# Reading the interface of a minibinder against an Exiguobacterium methyltransferase

The starting design is an 86-residue minibinder that lays its third and fourth helices, and the loop between them, against the methylated-DNA--[protein]-cysteine S-methyltransferase from Exiguobacterium.

Target sequence: MPYKQMSFSFGELLVAWVEETVVYLDFGLNIDRAMHYLSESSRYEAPLPVHLRQALEAYENHQADAFDRVQCRLDVTDFQRRVLTNLRMIPFGETASYGTLAKMMGSEKAARAVGGALNRNPIALIYPCHRIIGASGKLTGFASGIDHKQALLAHEIGERR

Starting design: MSGRPLSEDEIREVVRGARRRSRTAEEHARRVRAALRGRASPRGQARVDWQVDYFLANLDGLSPPEIYYALDHLPRQVQRETREAQ

Backbone model:
Amino acid sequence: MPYKQMSFSFGELLVAWVEETVVYLDFGLNIDRAMHYLSESSRYEAPLPVHLRQALEAYENHQADAFDRVQCRLDVTDFQRRVLTNLRMIPFGETASYGTLAKMMGSEKAARAVGGALNRNPIALIYPCHRIIGASGKLTGFASGIDHKQALLAHEIGERR
Amino acid sequence: MSGRPLSEDEIREVVRGARRRSRTAEEHARRVRAALRGRASPRGQARVDWQVDYFLANLDGLSPPEIYYALDHLPRQVQRETREAQ
């Protein structure tokens, strides 16, 4: 499994891909957690695909469409795929409440499962769980920690025009 | 007209008009893209095109209410993209 650990403006990233399709992206350098999720025992560090490096640079430069053409593959349950599919529609610089996303999914039981799906998001940034806020503005299940979420939100909304 | 993209309110009226003429969420999305062609800034049109392409690629994972919700928020997003291009 090709992967790259790299510095990014908002923290250290670990990225993994198959034939230029992103299969994992998260903050932090816990490669064992990443490979456990991917069910991979074989891994090698490789140069980041050019199109992904360009997308990350575009995001740093406030380009709202930075990730629009990045191909991703989700190896998740059908329910988690629905949650993440809806999540990706929340645009750069916007947020949605946890309750709003849960209501889009149609039930109180869906609401609890939505939180779990957001916490297990395998492709952060591109599936933008940092854009989901709770009633108090806290969604604490972001695996890389609250500091990354706050930095990403500040980047996206703090330079308002 | 070609040098003046629609305002957020004008885009909102286009989205609402397309909704009334549409029988399905998919038809609504396609009509919105068609009605805005040439009437949004290049970056605004790119946002519309991405959003509609995303619906069409994910119809199995999106319900009509989810598509309608996203289309209702599209005018603000298109305006935002237009301002960032200026």

On binder helix 3, Y54, F55 and N58 meet the target helix bearing T85, R88 and M89, while W50 rests on target D68 and R47 on target P91. Binder L62, in the loop, covers target T85 and M89. Along binder helix 4, E66, Y69, A70, Q77 and R80 follow a surface running from target N86 and M104 to P91 and G93.

All structures and effects on binding here come from computation, not experiment. Each design is compared with the reference, meaning the best design so far.

## The aromatic face of helix 3

The first edit is Y54D. Binder Y54 lies against target T85, R88 and M89 and hydrogen-bonds to the T85 backbone. Swapped into the reference, Y54D is predicted to impair binding. The model cannot place this design reliably, probably because a short, charged aspartate is a poor substitute for a ring covering a methionine.

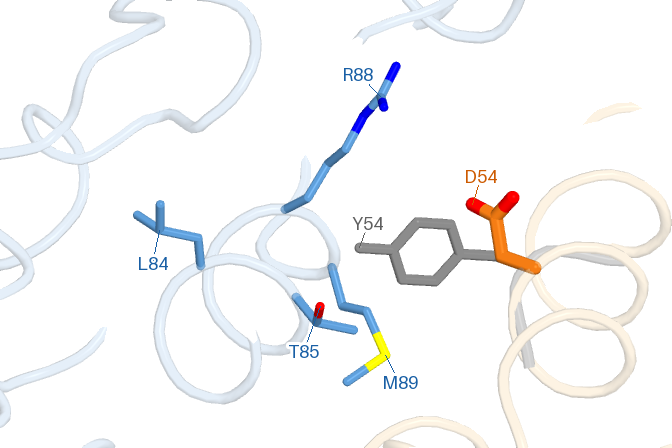
Y54D laid onto the reference pose, with the old side chain gray, the new one orange and target L84, T85, R88 and M89 blue. Each close-up shows one of several predicted models, with close polar atoms joined by dashes; the text goes by what most predictions agree on, which may be fewer bonds.

W50H changes a tryptophan that rests on target D68 and hydrogen-bonds to its backbone. The calculation places this design below the reference. No dependable binding arrangement emerges. Histidine can also donate a hydrogen bond, but it may lack the reach and surface of the larger indole.

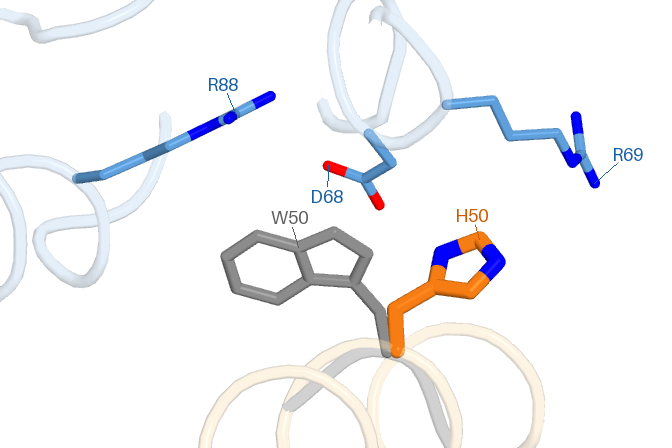
W50H laid onto the reference pose, beside target D68, R69 and R88.

## Along helix 4

Y69I replaces a tyrosine that leans on target M104. In the modelling, this edit appears to compromise binding. The binder's position becomes uncertain. Aromatic rings pair well with methionine, and a compact, branched isoleucine may not span the same gap.

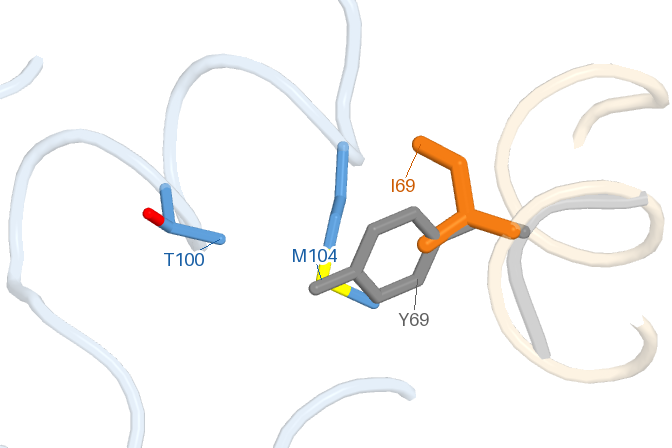
Y69I with target T100 and M104.

R80L puts leucine where arginine lies against target G93. The modelled interface after this edit is plausibly less stable. There is no trustworthy pose to inspect, but a target loop with exposed backbone may suit a long, polar side chain better than a shorter, greasy one.

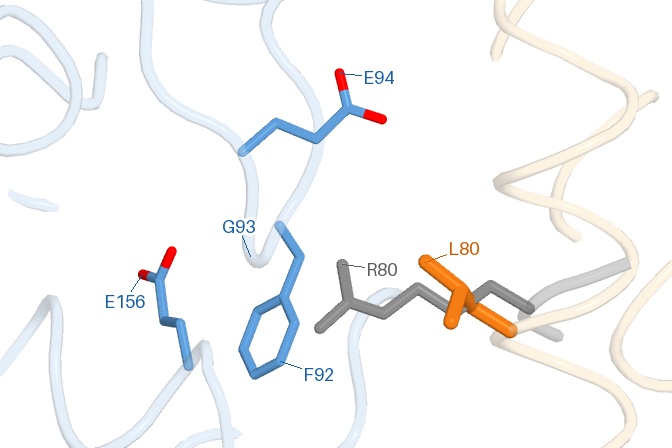
R80L with target F92, G93, E94 and E156.

Q77Y enlarges a glutamine that sits against target P91. Introduced into the reference, it is expected to weaken binding. The design finds no well-defined seat on the target. Tyrosine often stacks well on proline, so the trouble may be a lack of room at this spot.

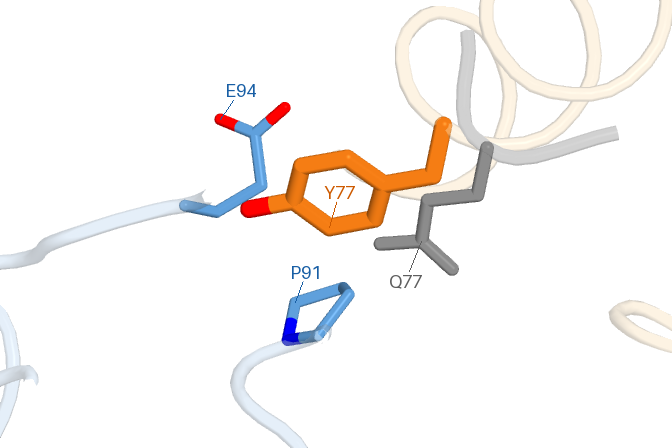
Q77Y with target P91 and E94.

## The rim near target A64 and the M89–P91 stretch

E81W changes a glutamate that only grazes target A64. The prediction puts it below the reference. How this design docks is unclear, though the bulky indole may crowd the rim of the interface.

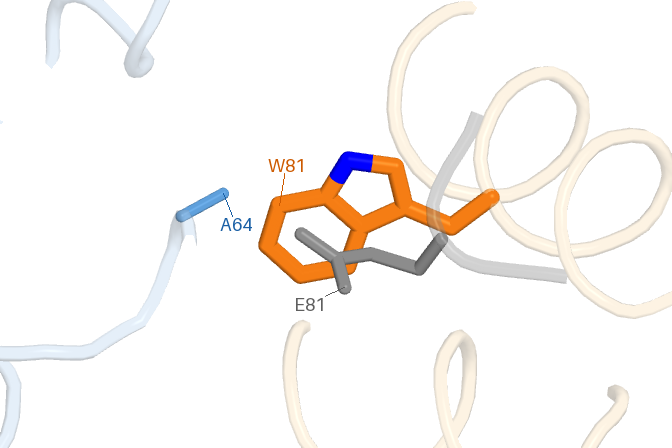
E81W beside target A64.

Back on helix 3, Q51M replaces a glutamine that just brushes target M89. By computation, the edit appears to compromise binding. No reliable placement results, and the faint original contact does not explain the loss.

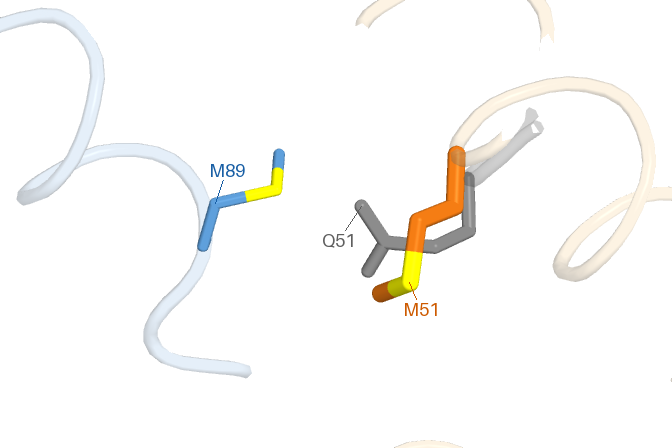
Q51M beside target M89.

Q51V puts a smaller, branched side chain at the same glancing contact with target M89. The predicted interface is plausibly less stable. The pose is again unresolved. Since two differently shaped hydrophobic residues both lose ground, glutamine's polarity may matter here.

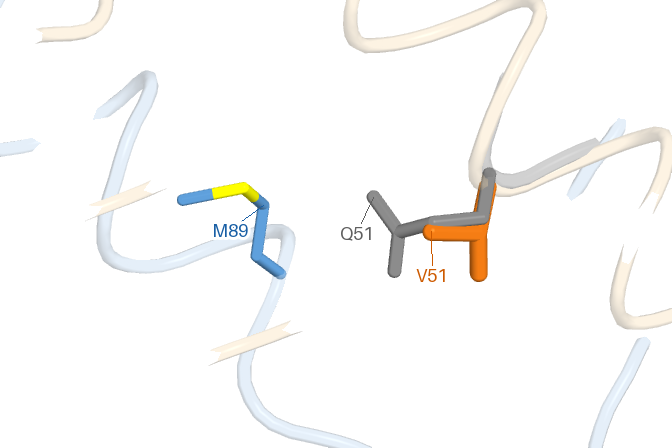
Q51V beside target M89.

E81A trims the glutamate near target A64 to a methyl group. Swapped into the reference, it leaves predicted binding about the same and is not carried forward. Alanine makes no consistent contact with the target, which suggests the glutamate contributes little on balance.

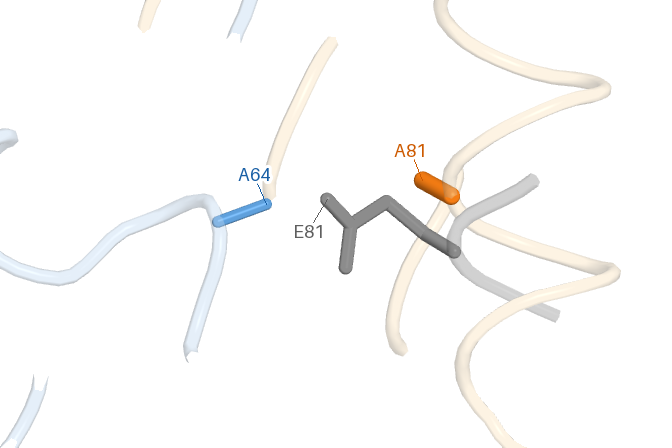
E81A beside target A64.

Q77N shortens the glutamine on target P91 by one carbon while keeping its amide. The calculation ranks it below the reference. The binder has no clear placement. Taken with Q77Y, this suggests the site favors glutamine's combination of reach and slimness.

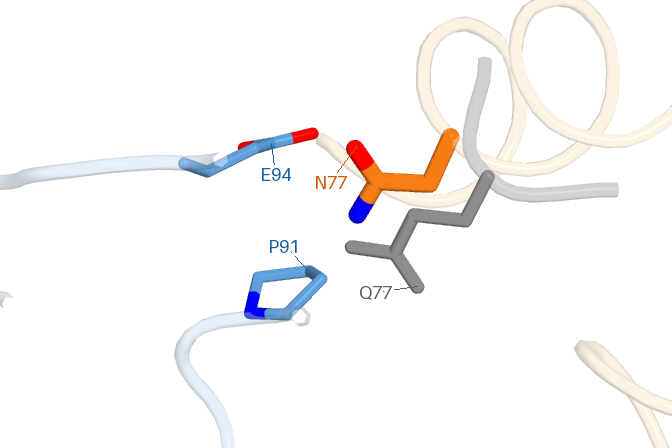
Q77N with target P91 and E94.

E81V puts valine in place of the glutamate that skims target A64. In the modelling, it appears to boost binding greatly, and this design becomes the reference. V81 now rests against target D65. Binder R43 gains a salt bridge to D65, and binder R47 leaves target P91 to lie on target D68 and pair with its charge. Binder E66, meanwhile, loses its salt bridge to target R82.

Removing a negative charge near D65 is unlikely to be the whole reason, since alanine and tryptophan do that too. Valine is probably large enough to make contact and small enough to let the binder settle.

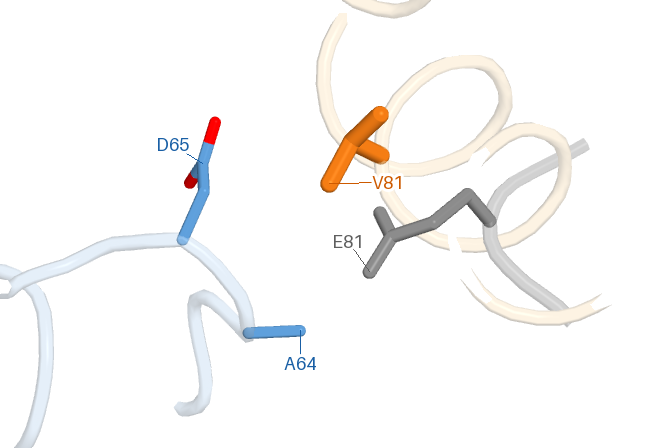
E81V with target A64 and D65.

## The acidic patch and the middle of the interface

R47L replaces the arginine that now lies along target D68 and forms a salt bridge with it. The modelled interface is plausibly far less stable. No dependable pose remains. Leucine may fit poorly beside the exposed aspartate, although this edit cannot separate the effect of shape from that of charge.

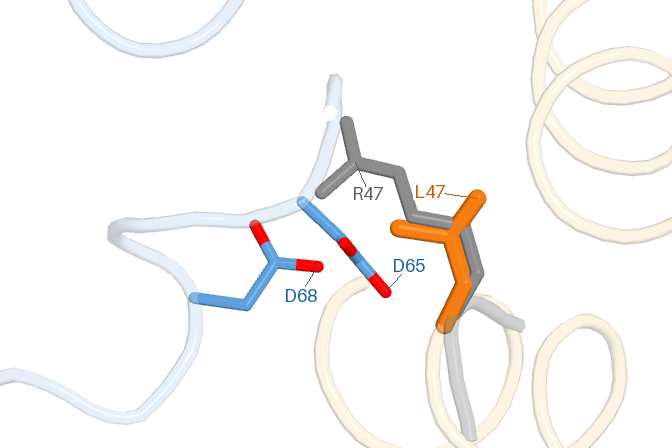
R47L laid onto the reference pose, near target D65 and D68.

E66I changes a glutamate that hydrogen-bonds to target N86 and touches both N86 and M104. Added to the reference, it is predicted to boost binding by a large margin, so the new reference carries both E81V and E66I.

I66 gives up the hydrogen bond but nestles among target N86, M89 and M104. Binder S63 now hydrogen-bonds to N86 through its backbone and touches target M105, while binder W50 gains contact with M89 and binder L62 loses it. The likely reason for the gain is that this methionine-rich patch prefers a hydrocarbon to a partly buried charge, especially when N86 has another polar partner.

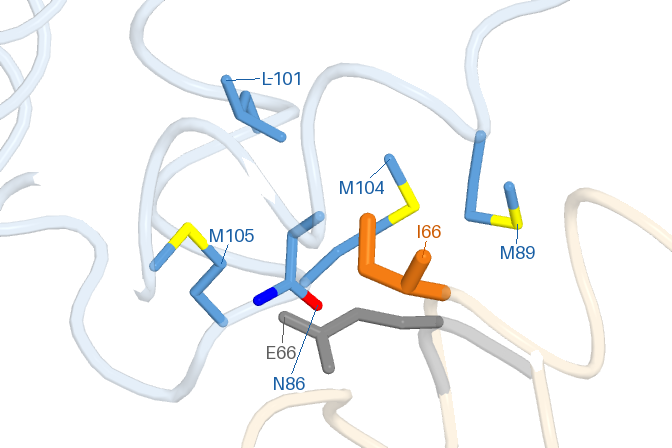
E66I among target N86, M89, L101, M104 and M105.

H73N alters a helix 4 histidine that contacts target P91 and E94. The prediction places it about level with the reference, which keeps its histidine. N73 holds on to P91 but no longer reaches E94, so that second contact may count for little.

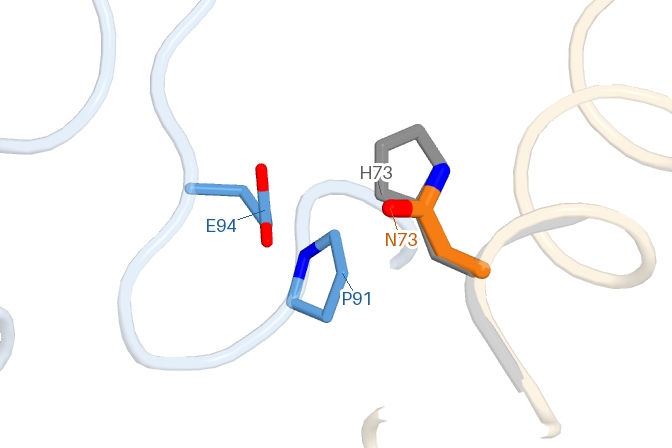
H73N with target P91 and E94.

## Helix 3 and the connecting loop

R47P substitutes proline for the arginine paired with target D68. By computation, it appears to compromise binding severely. The design cannot be placed with any certainty. Proline lacks the backbone NH that a helix uses for hydrogen bonding, so it may distort helix 3 one turn before binder W50.

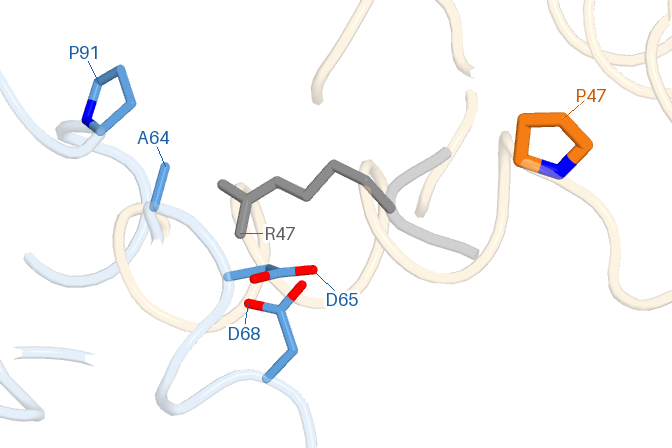
R47P laid onto the reference pose, near target A64, D65, D68 and P91.

L62G removes the loop side chain that sits on target T85 and N86. The predicted interface is plausibly much less stable. No settled arrangement is found. Glycine probably both leaves a gap and loosens the loop that positions binder S63 and helix 4.

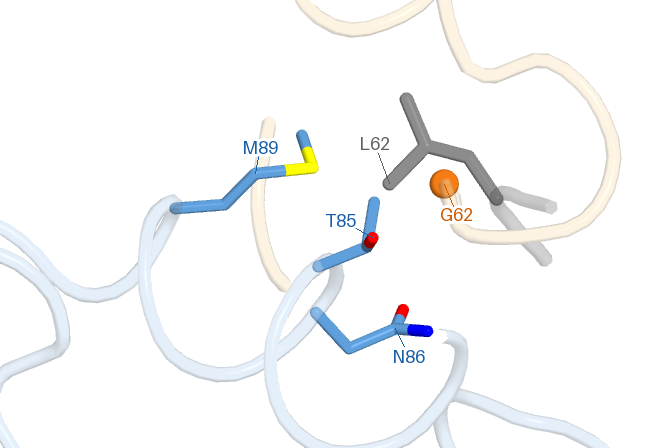
L62G with target T85, N86 and M89.

R47F exchanges the arginine salt-bridged to target D68 for an aromatic ring. Swapped into the reference, it does not appreciably alter predicted binding, and arginine stays. F47 makes only glancing contact with D68, so the salt bridge looks dispensable, and lost charge alone cannot account for R47L or R47P. A long side chain with a flat end may be what fits, but the contacts do not establish this.

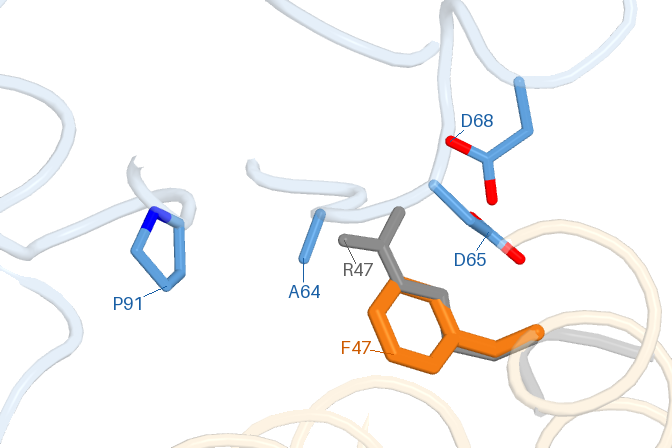
R47F with target A64, D65, D68 and P91.

Y54L puts leucine in place of the tyrosine that spans target T85, R88 and M89 and hydrogen-bonds to the T85 backbone. The calculation places it below the reference. L54 still touches R88 and M89 but loses both interactions with T85. Binder L62 regains contact with M89, while binder W50 and A70 lose it. Together with Y54D, this suggests that hydrophobicity is not enough, and that the site favors tyrosine's ring, its hydroxyl or both.

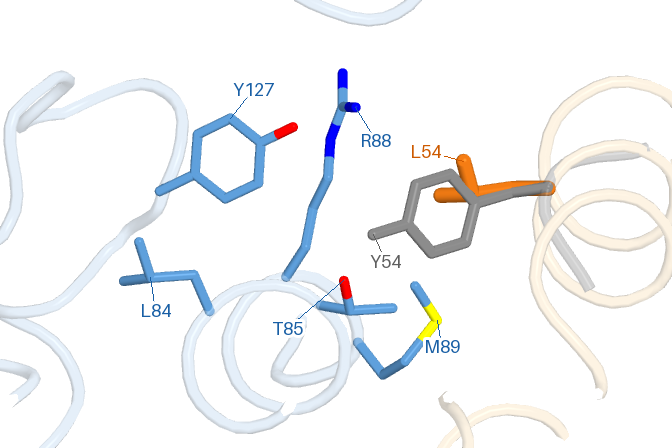
Y54L with target L84, T85, R88, M89 and Y127.

## The interface as a whole

The best design overall carries E66I and E81V. It is predicted to bind far better than the starting design, and its interface is modelled with confidence.

Final design: MSGRPLSEDEIREVVRGARRRSRTAEEHARRVRAALRGRASPRGQARVDWQVDYFLANLDGLSPPIIYYALDHLPRQVQRVTREAQ

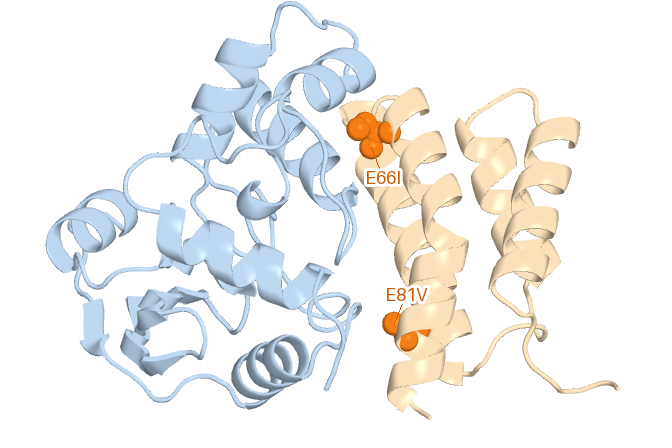
The whole final complex, with the target pale blue, the binder pale orange and the side chains from E66I and E81V as orange spheres.

The predictions favor a binder that covers target M89 and M104 with nonpolar side chains while offering hydrogen bonds to the polar groups around them. On the binder, that means isoleucine rather than glutamate at 66, tryptophan at 50, tyrosines at 54 and 69, and leucine at 62 in the loop.

Along the target loop from P91 to E94, they favor binder Q77 and R80, which both hydrogen-bond to the target F92 backbone in the final model. Binder position 73 accepts histidine or asparagine. Near target D65 and D68, the preferred binder residues are valine at 81 and either arginine or phenylalanine at 47.

The predictions argue against shrinking the aromatic residues at 50, 54 and 69, putting glycine at 62, or making 51 or 80 hydrophobic. They also disfavor tyrosine or asparagine at 77, tryptophan at 81, and leucine or proline at 47.